# Designing a minibinder against a BACON domain-containing protein

The target is a BACON domain-containing protein from Weeksellaceae.

Target sequence: MNFTLPLIASIAILSVFSSCKEREEDPNESLSVAFTVQATPGVKIKSVVTQVGTVQSTKFNVPGTTWSSEPQIVNTSQGAVHLASTAEGTGADSRLIVRIFVNGEQKAVDTANGINLMAKTVVDFNK

Starting binder: SDEEEERIFNELFSRVRRDGSDISELVKAFAKEYPHVEPLRKLAEKVESMSNEEVLEKMLEIVEKMLEEGNKGDPILEVLFIFLEMLEQ

Here is the predicted structure of the unmutated complex.
Amino acid sequence: MNFTLPLIASIAILSVFSSCKEREEDPNESLSVAFTVQATPGVKIKSVVTQVGTVQSTKFNVPGTTWSSEPQIVNTSQGAVHLASTAEGTGADSRLIVRIFVNGEQKAVDTANGINLMAKTVVDFNK
Amino acid sequence: SDEEEERIFNELFSRVRRDGSDISELVKAFAKEYPHVEPLRKLAEKVESMSNEEVLEKMLEIVEKMLEEGNKGDPILEVLFIFLEMLEQ
Repeated sequence: MNFTLPLIASIAILSVFSSCKEREEDPNESLSVAFTVQATPGVKIKSVVTQVGTVQSTKFNVPGTTWSSEPQIVNTSQGAVHLASTAEGTGADSRLIVRIFVNGEQKAVDTANGINLMAKTVVDFNK
Repeated sequence: SDEEEERIFNELFSRVRRDGSDISELVKAFAKEYPHVEPLRKLAEKVESMSNEEVLEKMLEIVEKMLEEGNKGDPILEVLFIFLEMLEQ
């Protein structure tokens, strides 16, 4: 009599290992990411916030009306990159524009208008 | 200085995003910065008995209310609000 159950158990163990390898179908990619903030004349940029994976970078009281990051290598496994900025405008026509570039191509943008300006955008690598 | 303050906040925010166990430290730090805000002080007293999700929801509610009630231009609160929204996603 007996049993083929021990052989079935061995096959199940191999199936578990095969299942672990299937997660490799989502390969990590390395991308060049850059952030920009641009505002109309007279606007005071109060903060710029970037988030890459778990790392947040905040700058307060940014001089001038433009700011940009150096390009940085980001892995798609980090999920997303975020950019936000706050600013104080001089009137209704004041604008704040935030952009995210991936491999030199603009992938996200947001624009705010007015006196109390907050703009934020994201590139989500999971689509 | 602004630069030192930036570094301290950036380190704290990054730790909380990386490891949610530090959200109680974040709440306590902001309760010290805004000692007149009773809901924030009460949250800081209870944070050790709450889940991270409960703390995040309550903290976001408090900060949003603070911004609406006359702190709209405060860049530290604006950055905290941005951080909490990003963390909730």

All structures here, and all verdicts on whether a change strengthens, weakens or maintains binding, come from computation rather than measurement.

## N10→L + F13→L + M86→T

How does the starting binder fare with two leucines in helix 1 and a threonine in helix 5?

The mutant is a far poorer predicted binder, with no reliable docked structure. Binder N10 originally hydrogen-bonds to target T58, including its backbone, which leucine's side chain cannot do. Binder F13 and M86 rest against target Q56 and H82 respectively, so any of the replacements could contribute.

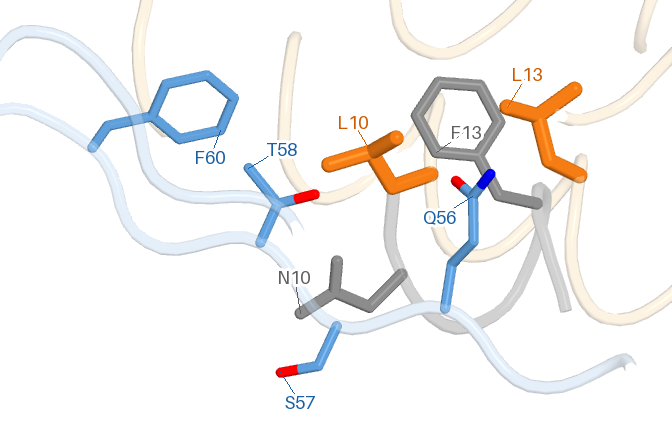
N10→L and F13→L near target Q56, S57, T58 and F60, with old side chains gray, new ones orange and target residues blue. These views use one predicted model apiece and draw its polar contacts as dashes; the text goes by what most predictions agree on, which may be fewer bonds.

## K72→E + P75→I + Q89→L

What follows from reversing a loop charge, replacing a helix 5 proline and making the last residue hydrophobic?

The set is predicted to be damaging. Binder I75 keeps proline's contact with target F60 and adds K46, E72 grazes target K46 and N116, and L89 loses a faint contact with target H82. These contacts do not readily explain the decline.

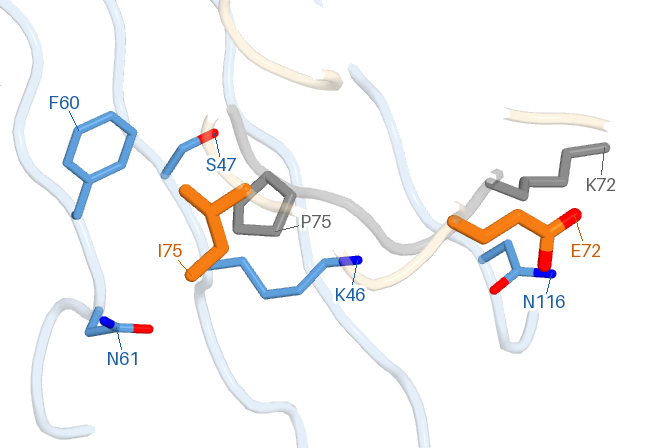
P75→I and K72→E near target K46, F60 and N116.

## E6→K + K72→F

Does lysine in helix 1 combine well with an aromatic loop residue?

This pair is predicted to be severely damaging, and its placement is uncertain. Binder E6 lies against target K59 and F60 and hydrogen-bonds to the F60 backbone. Lysine may be repelled by K59, although the replacement of binder K72, which has no stable contact, could also matter.

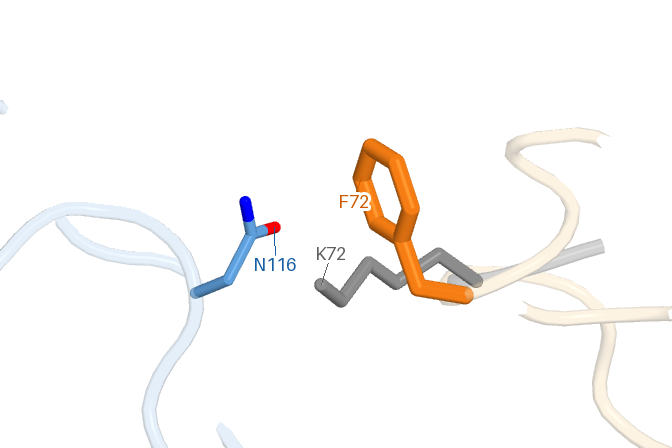
K72→F, overlaid on the earlier pose, near target N116.

## F13→I + R18→E

What happens when helix 1 trades a ring for a branched chain and reverses a charge?

The result is a much poorer predicted binder that cannot be docked with confidence. In the incumbent, the best design so far, F13 covers target Q56 and R18 leans on target T54. Shorter side chains may cover these polar residues less well.

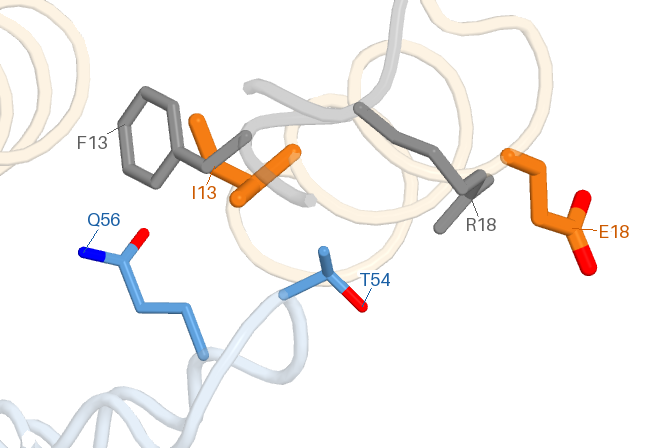
F13→I and R18→E beside target T54 and Q56.

## E6→N + N10→K

Can other polar residues serve at these two helix 1 positions?

Together they are predicted to be highly damaging, leaving no dependable pose. Both original residues hydrogen-bond to the target's backbone, at F60 and T58 respectively. Asparagine has less reach than glutamate and lysine far more than asparagine, so both bonds may be disturbed.

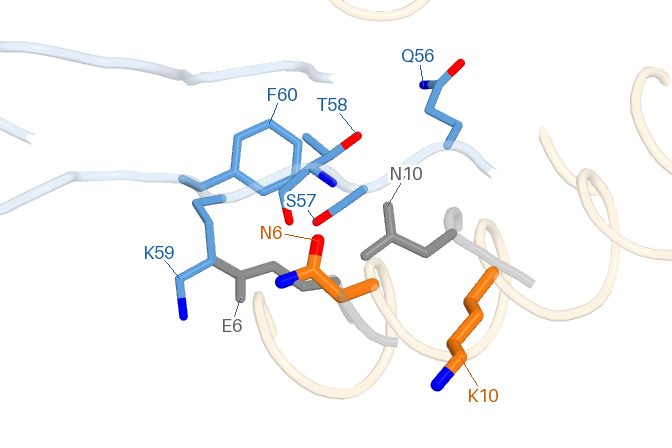
E6→N and N10→K, overlaid on the earlier pose, along target Q56 to F60.

## P75→L + M86→D

How does helix 5 respond to leucine at one end and aspartate at the other?

Predicted binding is far poorer, and no convincing complex emerges. Binder P75 normally meets target F60, while M86 meets target H82. A short, charged aspartate probably substitutes badly for methionine's nonpolar surface, but losing the rigid proline may also count.

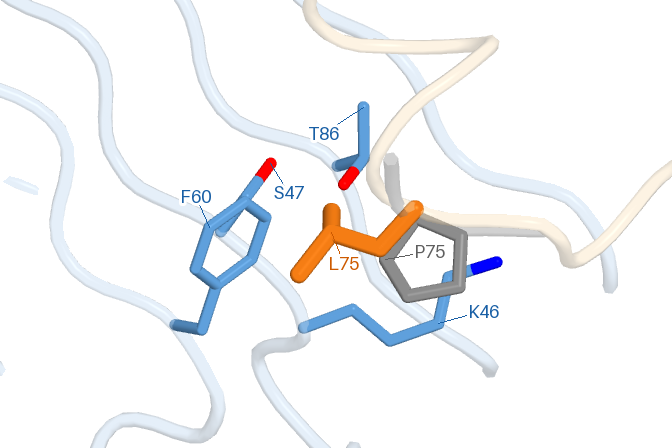
P75→L, overlaid on the earlier pose, near target K46, S47 and F60.

## E6→T + N10→Q + R18→A

What if two helix 1 side chains shrink while another lengthens?

The combination is predicted to be very damaging, with the docking unresolved. Glutamine keeps the amide of binder N10 but extends it, possibly misaligning it with target T58. Threonine and alanine may fall short of target K59 and T54 respectively.

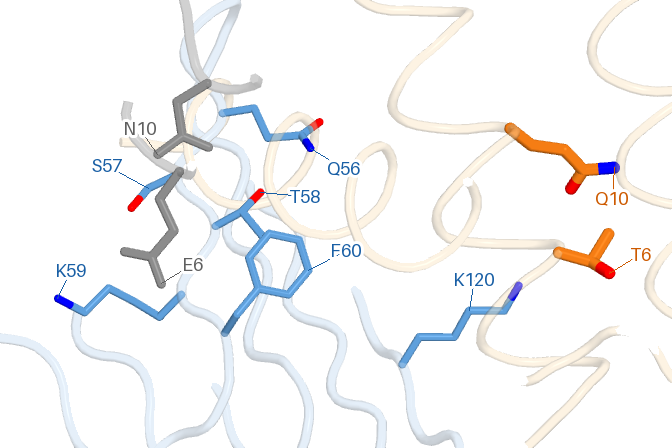
N10→Q and E6→T, overlaid on the earlier pose, along target Q56 to F60.

## N10→T + V79→F

Is threonine in helix 1 with phenylalanine in helix 5 an improvement?

This mutant is a far poorer predicted binder and lacks a trustworthy pose. Binder V79 nestles among target V49, T58 and F60, where a ring may be too bulky. Threonine may also fail to reproduce the hydrogen bonds from binder N10 to target T58.

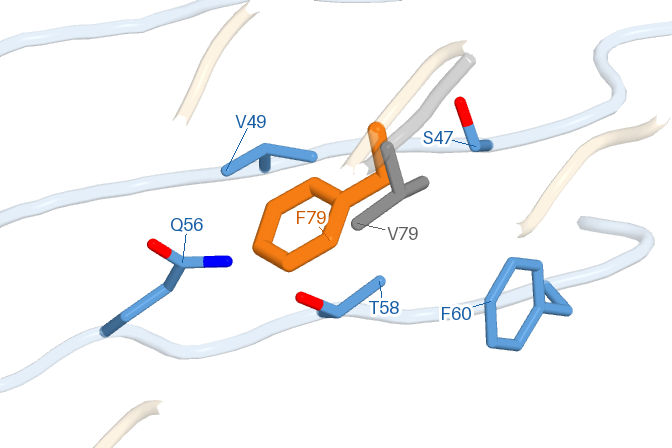
V79→F, overlaid on the earlier pose, among target V49, T58 and F60.

## E6→L + E78→G + E85→R

What is the effect of replacing three glutamates across helices 1 and 5?

It is predicted to be severely damaging, and no binding mode stands out. The replacements remove the acids that pair binder E78 with target K46 and binder E85 with target K120, along with E6's hydrogen-bonding group. Glycine may also loosen the helix, so the causes cannot be separated.

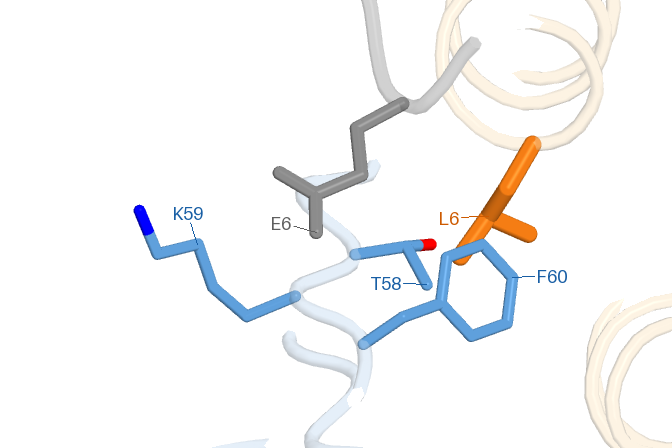
E6→L, overlaid on the earlier pose, beside target T58, K59 and F60.

## I76→V + M86→W

How does helix 5 fare with one smaller and one larger hydrophobic residue?

The pair is predicted to be strongly advantageous, and the mutant becomes the incumbent. Where binder M86 packs only against target H82, tryptophan spreads across V49, Q51, H82, L83 and A84. Binder V76, like isoleucine, only brushes target F60, so the broad indole is the likelier cause, though it is not tested alone. Binder E6 also gains a salt bridge to target K59, and the G73 backbone a hydrogen bond to target K46.

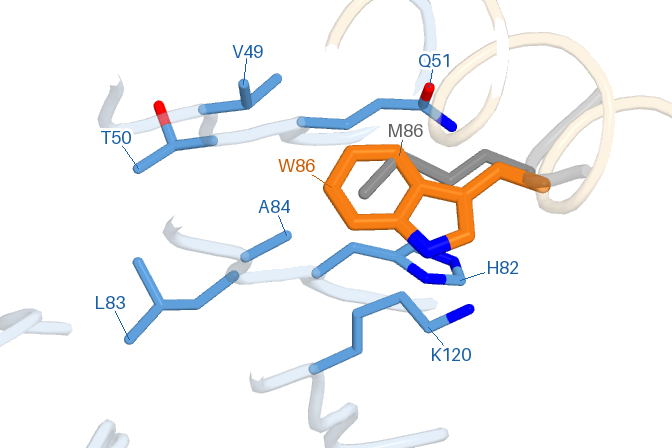
M86→W among target V49, Q51, H82, L83 and A84.

## R17→Y + W86→Q

What if helix 1 gains an aromatic residue while helix 5 gives one up?

The exchange yields a much poorer predicted binder with no credible placement. Glutamine probably cannot cover the patch beneath binder W86, and tyrosine may not reproduce the way binder R17 lies along target Q51 and T54.

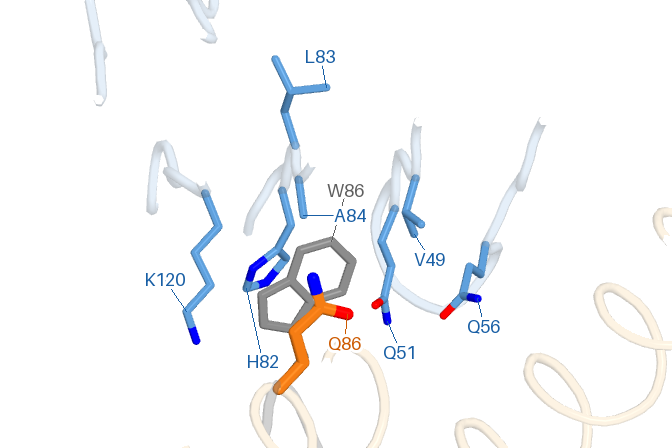
W86→Q near target V49, Q51, H82 and A84.

## F13→Y + F81→K + E85→I

How do an added hydroxyl in helix 1 and a reshuffled charge pattern in helix 5 perform?

They are predicted to be damaging. Binder Y13 still meets target Q56, K81 hydrogen-bonds to target N116, and I85 trades a salt bridge for packing against target M118 and K120. However, the binder shifts, and its E6 loses both the salt bridge to target K59 and the bond to the F60 backbone. Those losses may outweigh the gains.

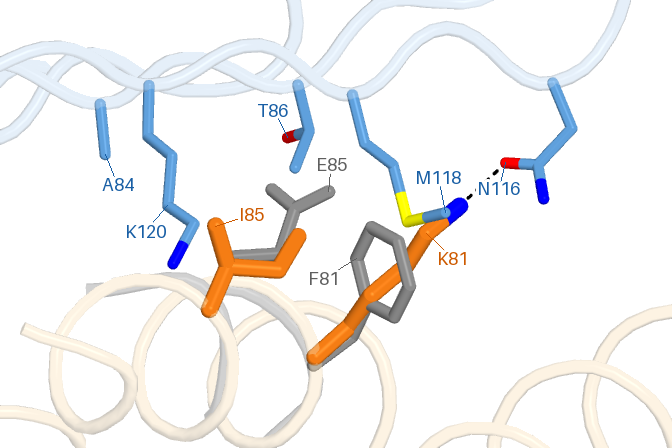
E85→I and F81→K near target N116, M118 and K120, with the old binder overlaid on the new pose.

## K72→I + V79→S

Does a hydrophobic loop residue pair well with serine in helix 5?

Predicted binding is much poorer, with no reliable arrangement of the partners. Binder K72 only skims target N116, whereas V79 sits among target V49, T58 and F60. Serine may underfill a site that phenylalanine may have crowded, though neither is tested alone.

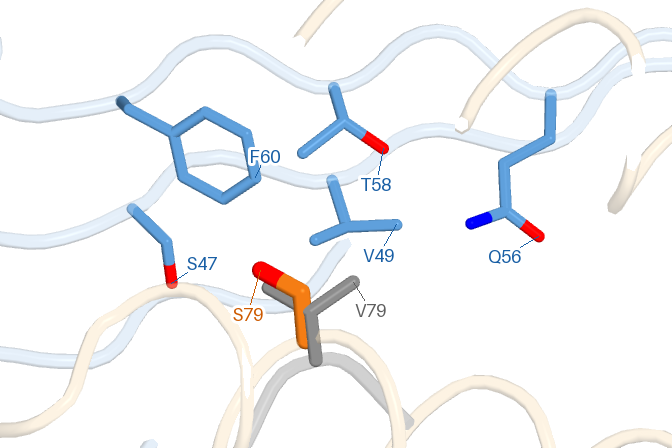
V79→S among target V49, T58 and F60.

## N10→V + V76→W

What comes of valine in helix 1 and another tryptophan in helix 5?

These replacements are predicted to be highly damaging, and the pose is undetermined. Valine cannot supply binder N10's side-chain hydrogen bonding to target T58. Binder V76 has only glancing contact with target F60, but that need not mean there is room for an indole.

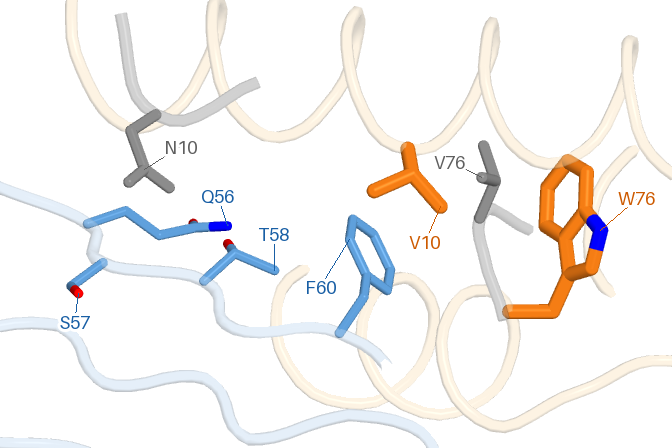
N10→V and V76→W, overlaid on the earlier pose, near target T58 and F60.

## E6→I + W86→T

How do β-branched residues fare at these helix 1 and helix 5 positions?

The mutant is a far poorer predicted binder, without a convincing docked model. Isoleucine lacks the carboxylate that binder E6 offers target K59, and threonine is probably too small to span the patch from target V49 to A84.

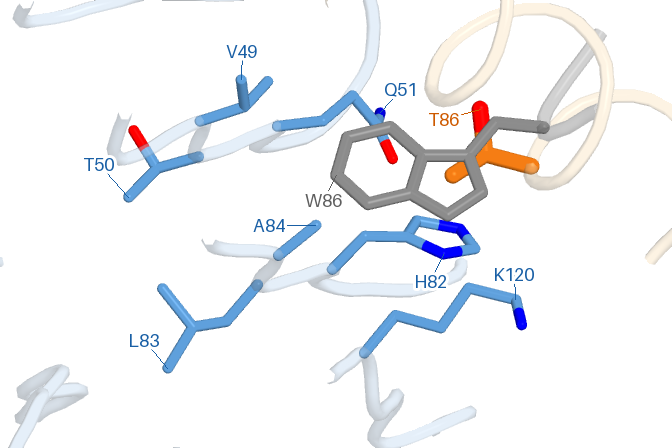
W86→T near target V49, Q51, H82 and A84.

## F13→R + S14→A

What happens when adjacent helix 1 residues gain a charge and lose a hydroxyl?

The change is predicted to be very damaging, leaving the docking in doubt. Both original residues engage target Q56: binder F13 packs against it and S14 hydrogen-bonds to its backbone. Alanine's side chain cannot make that bond, and flexible arginine may pack less well than a ring.

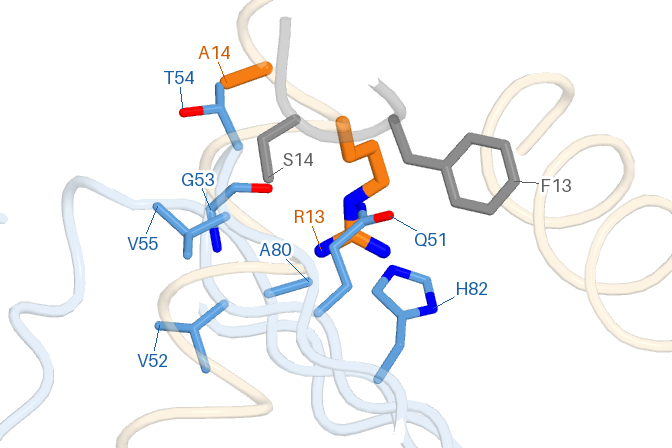
F13→R and S14→A, overlaid on the earlier pose, near target Q51, T54 and V55.

## I82→L + E85→R

Can helix 5 accept an isomer swap together with a charge reversal?

The outcome is a much poorer predicted binder with no dependable pose. Leucine branches differently from binder I82 and may fit less well against target A84 and M118. Arginine puts a positive charge where binder E85 pairs with target K120, making repulsion plausible.

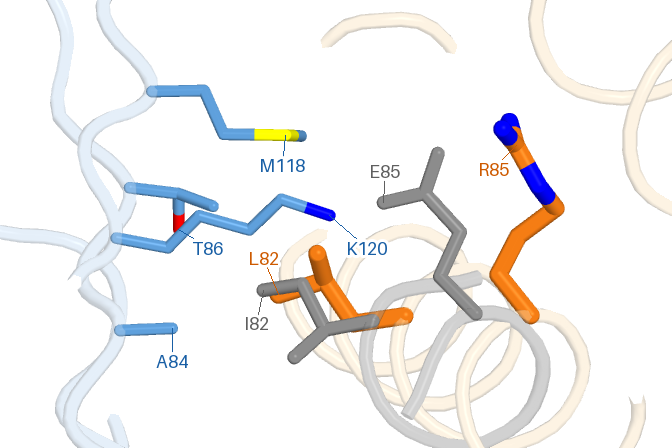
I82→L and E85→R near target A84, M118 and K120.

## N10→D + K65→E

What do new acidic residues in helices 1 and 4 bring?

They are predicted to be advantageous, and both pass into the incumbent. Binder D10 keeps the hydrogen bonds to target T58 and extends its packing to Q56, while binder R17 regains a hydrogen bond to target Q51. Unlike the other replacements at position 10, aspartate preserves asparagine's shape, which may explain its fit. Binder position 65 has no stable target contact before or after, but an indirect contribution remains possible.

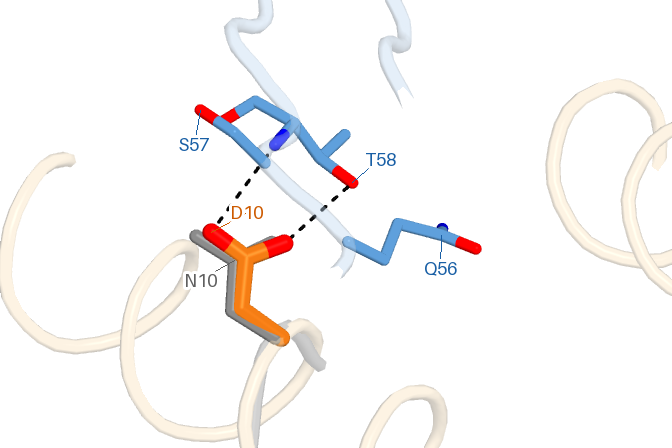
N10→D beside target Q56, S57 and T58.

## F9→L + R15→K + E85→S

How does the binder respond to smaller side chains in helices 1 and 5?

This mutant is a better predicted binder and becomes the incumbent. Binder L9 still packs against target F60, now joined by E5, and position 15 remains without a stable contact. Binder S85 merely grazes target K120, so that salt bridge appears dispensable. The contacts do not clearly explain the gain.

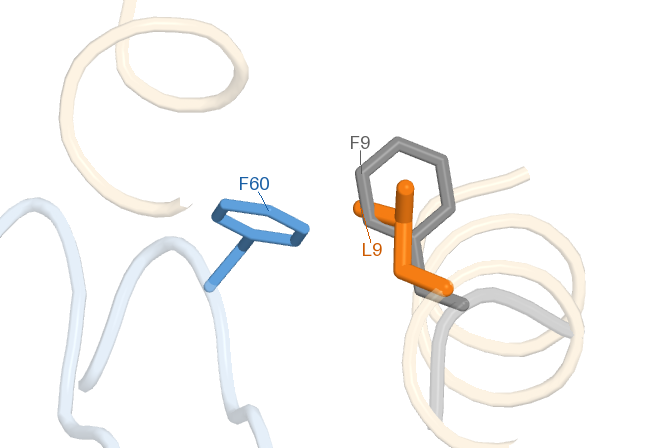
F9→L beside target F60.

## What the target wants from a binder

The best design carries F9→L + N10→D + R15→K + K65→E + I76→V + E85→S + M86→W. It is a far better predicted binder than the start, with a confidently modelled interface.

Final binder: SDEEEERILDELFSKVRRDGSDISELVKAFAKEYPHVEPLRKLAEKVESMSNEEVLEKMLEIVEEMLEEGNKGDPVLEVLFIFLSWLEQ

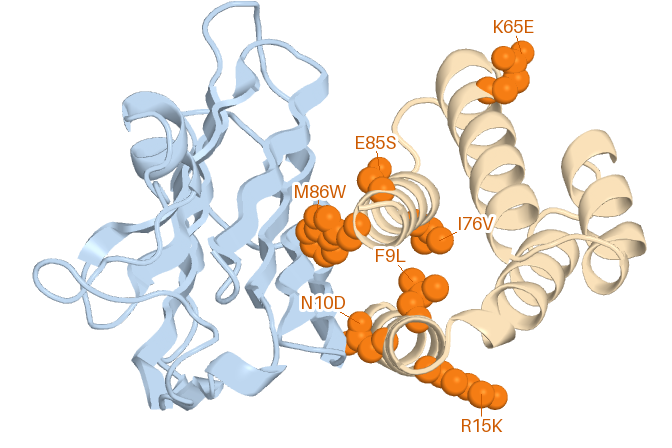
The whole final complex, with the target pale blue, the binder pale orange and side chains that differ from the start as orange spheres.

In binder helix 1, the predictions favor hydrogen bonds to the target's backbone: E6 to F60, a short aspartate or asparagine at position 10 to T58, and S14 to Q56. They also favor keeping binder F13 against target Q56, and R17 and R18 near target T54.

In helix 5, they favor a broad aromatic at binder position 86, covering target V49, Q51 and H82 to A84. Compact P75 and V79 suit the area around target F60, I82 suits target A84 and M118, and E78 complements target K46.

The predictions disfavor longer or β-branched residues at binder position 10, smaller polar ones at 86, resizing 79, and positive charges facing target K59 or K120. Because every mutant combines replacements, these preferences are inferences about individual positions.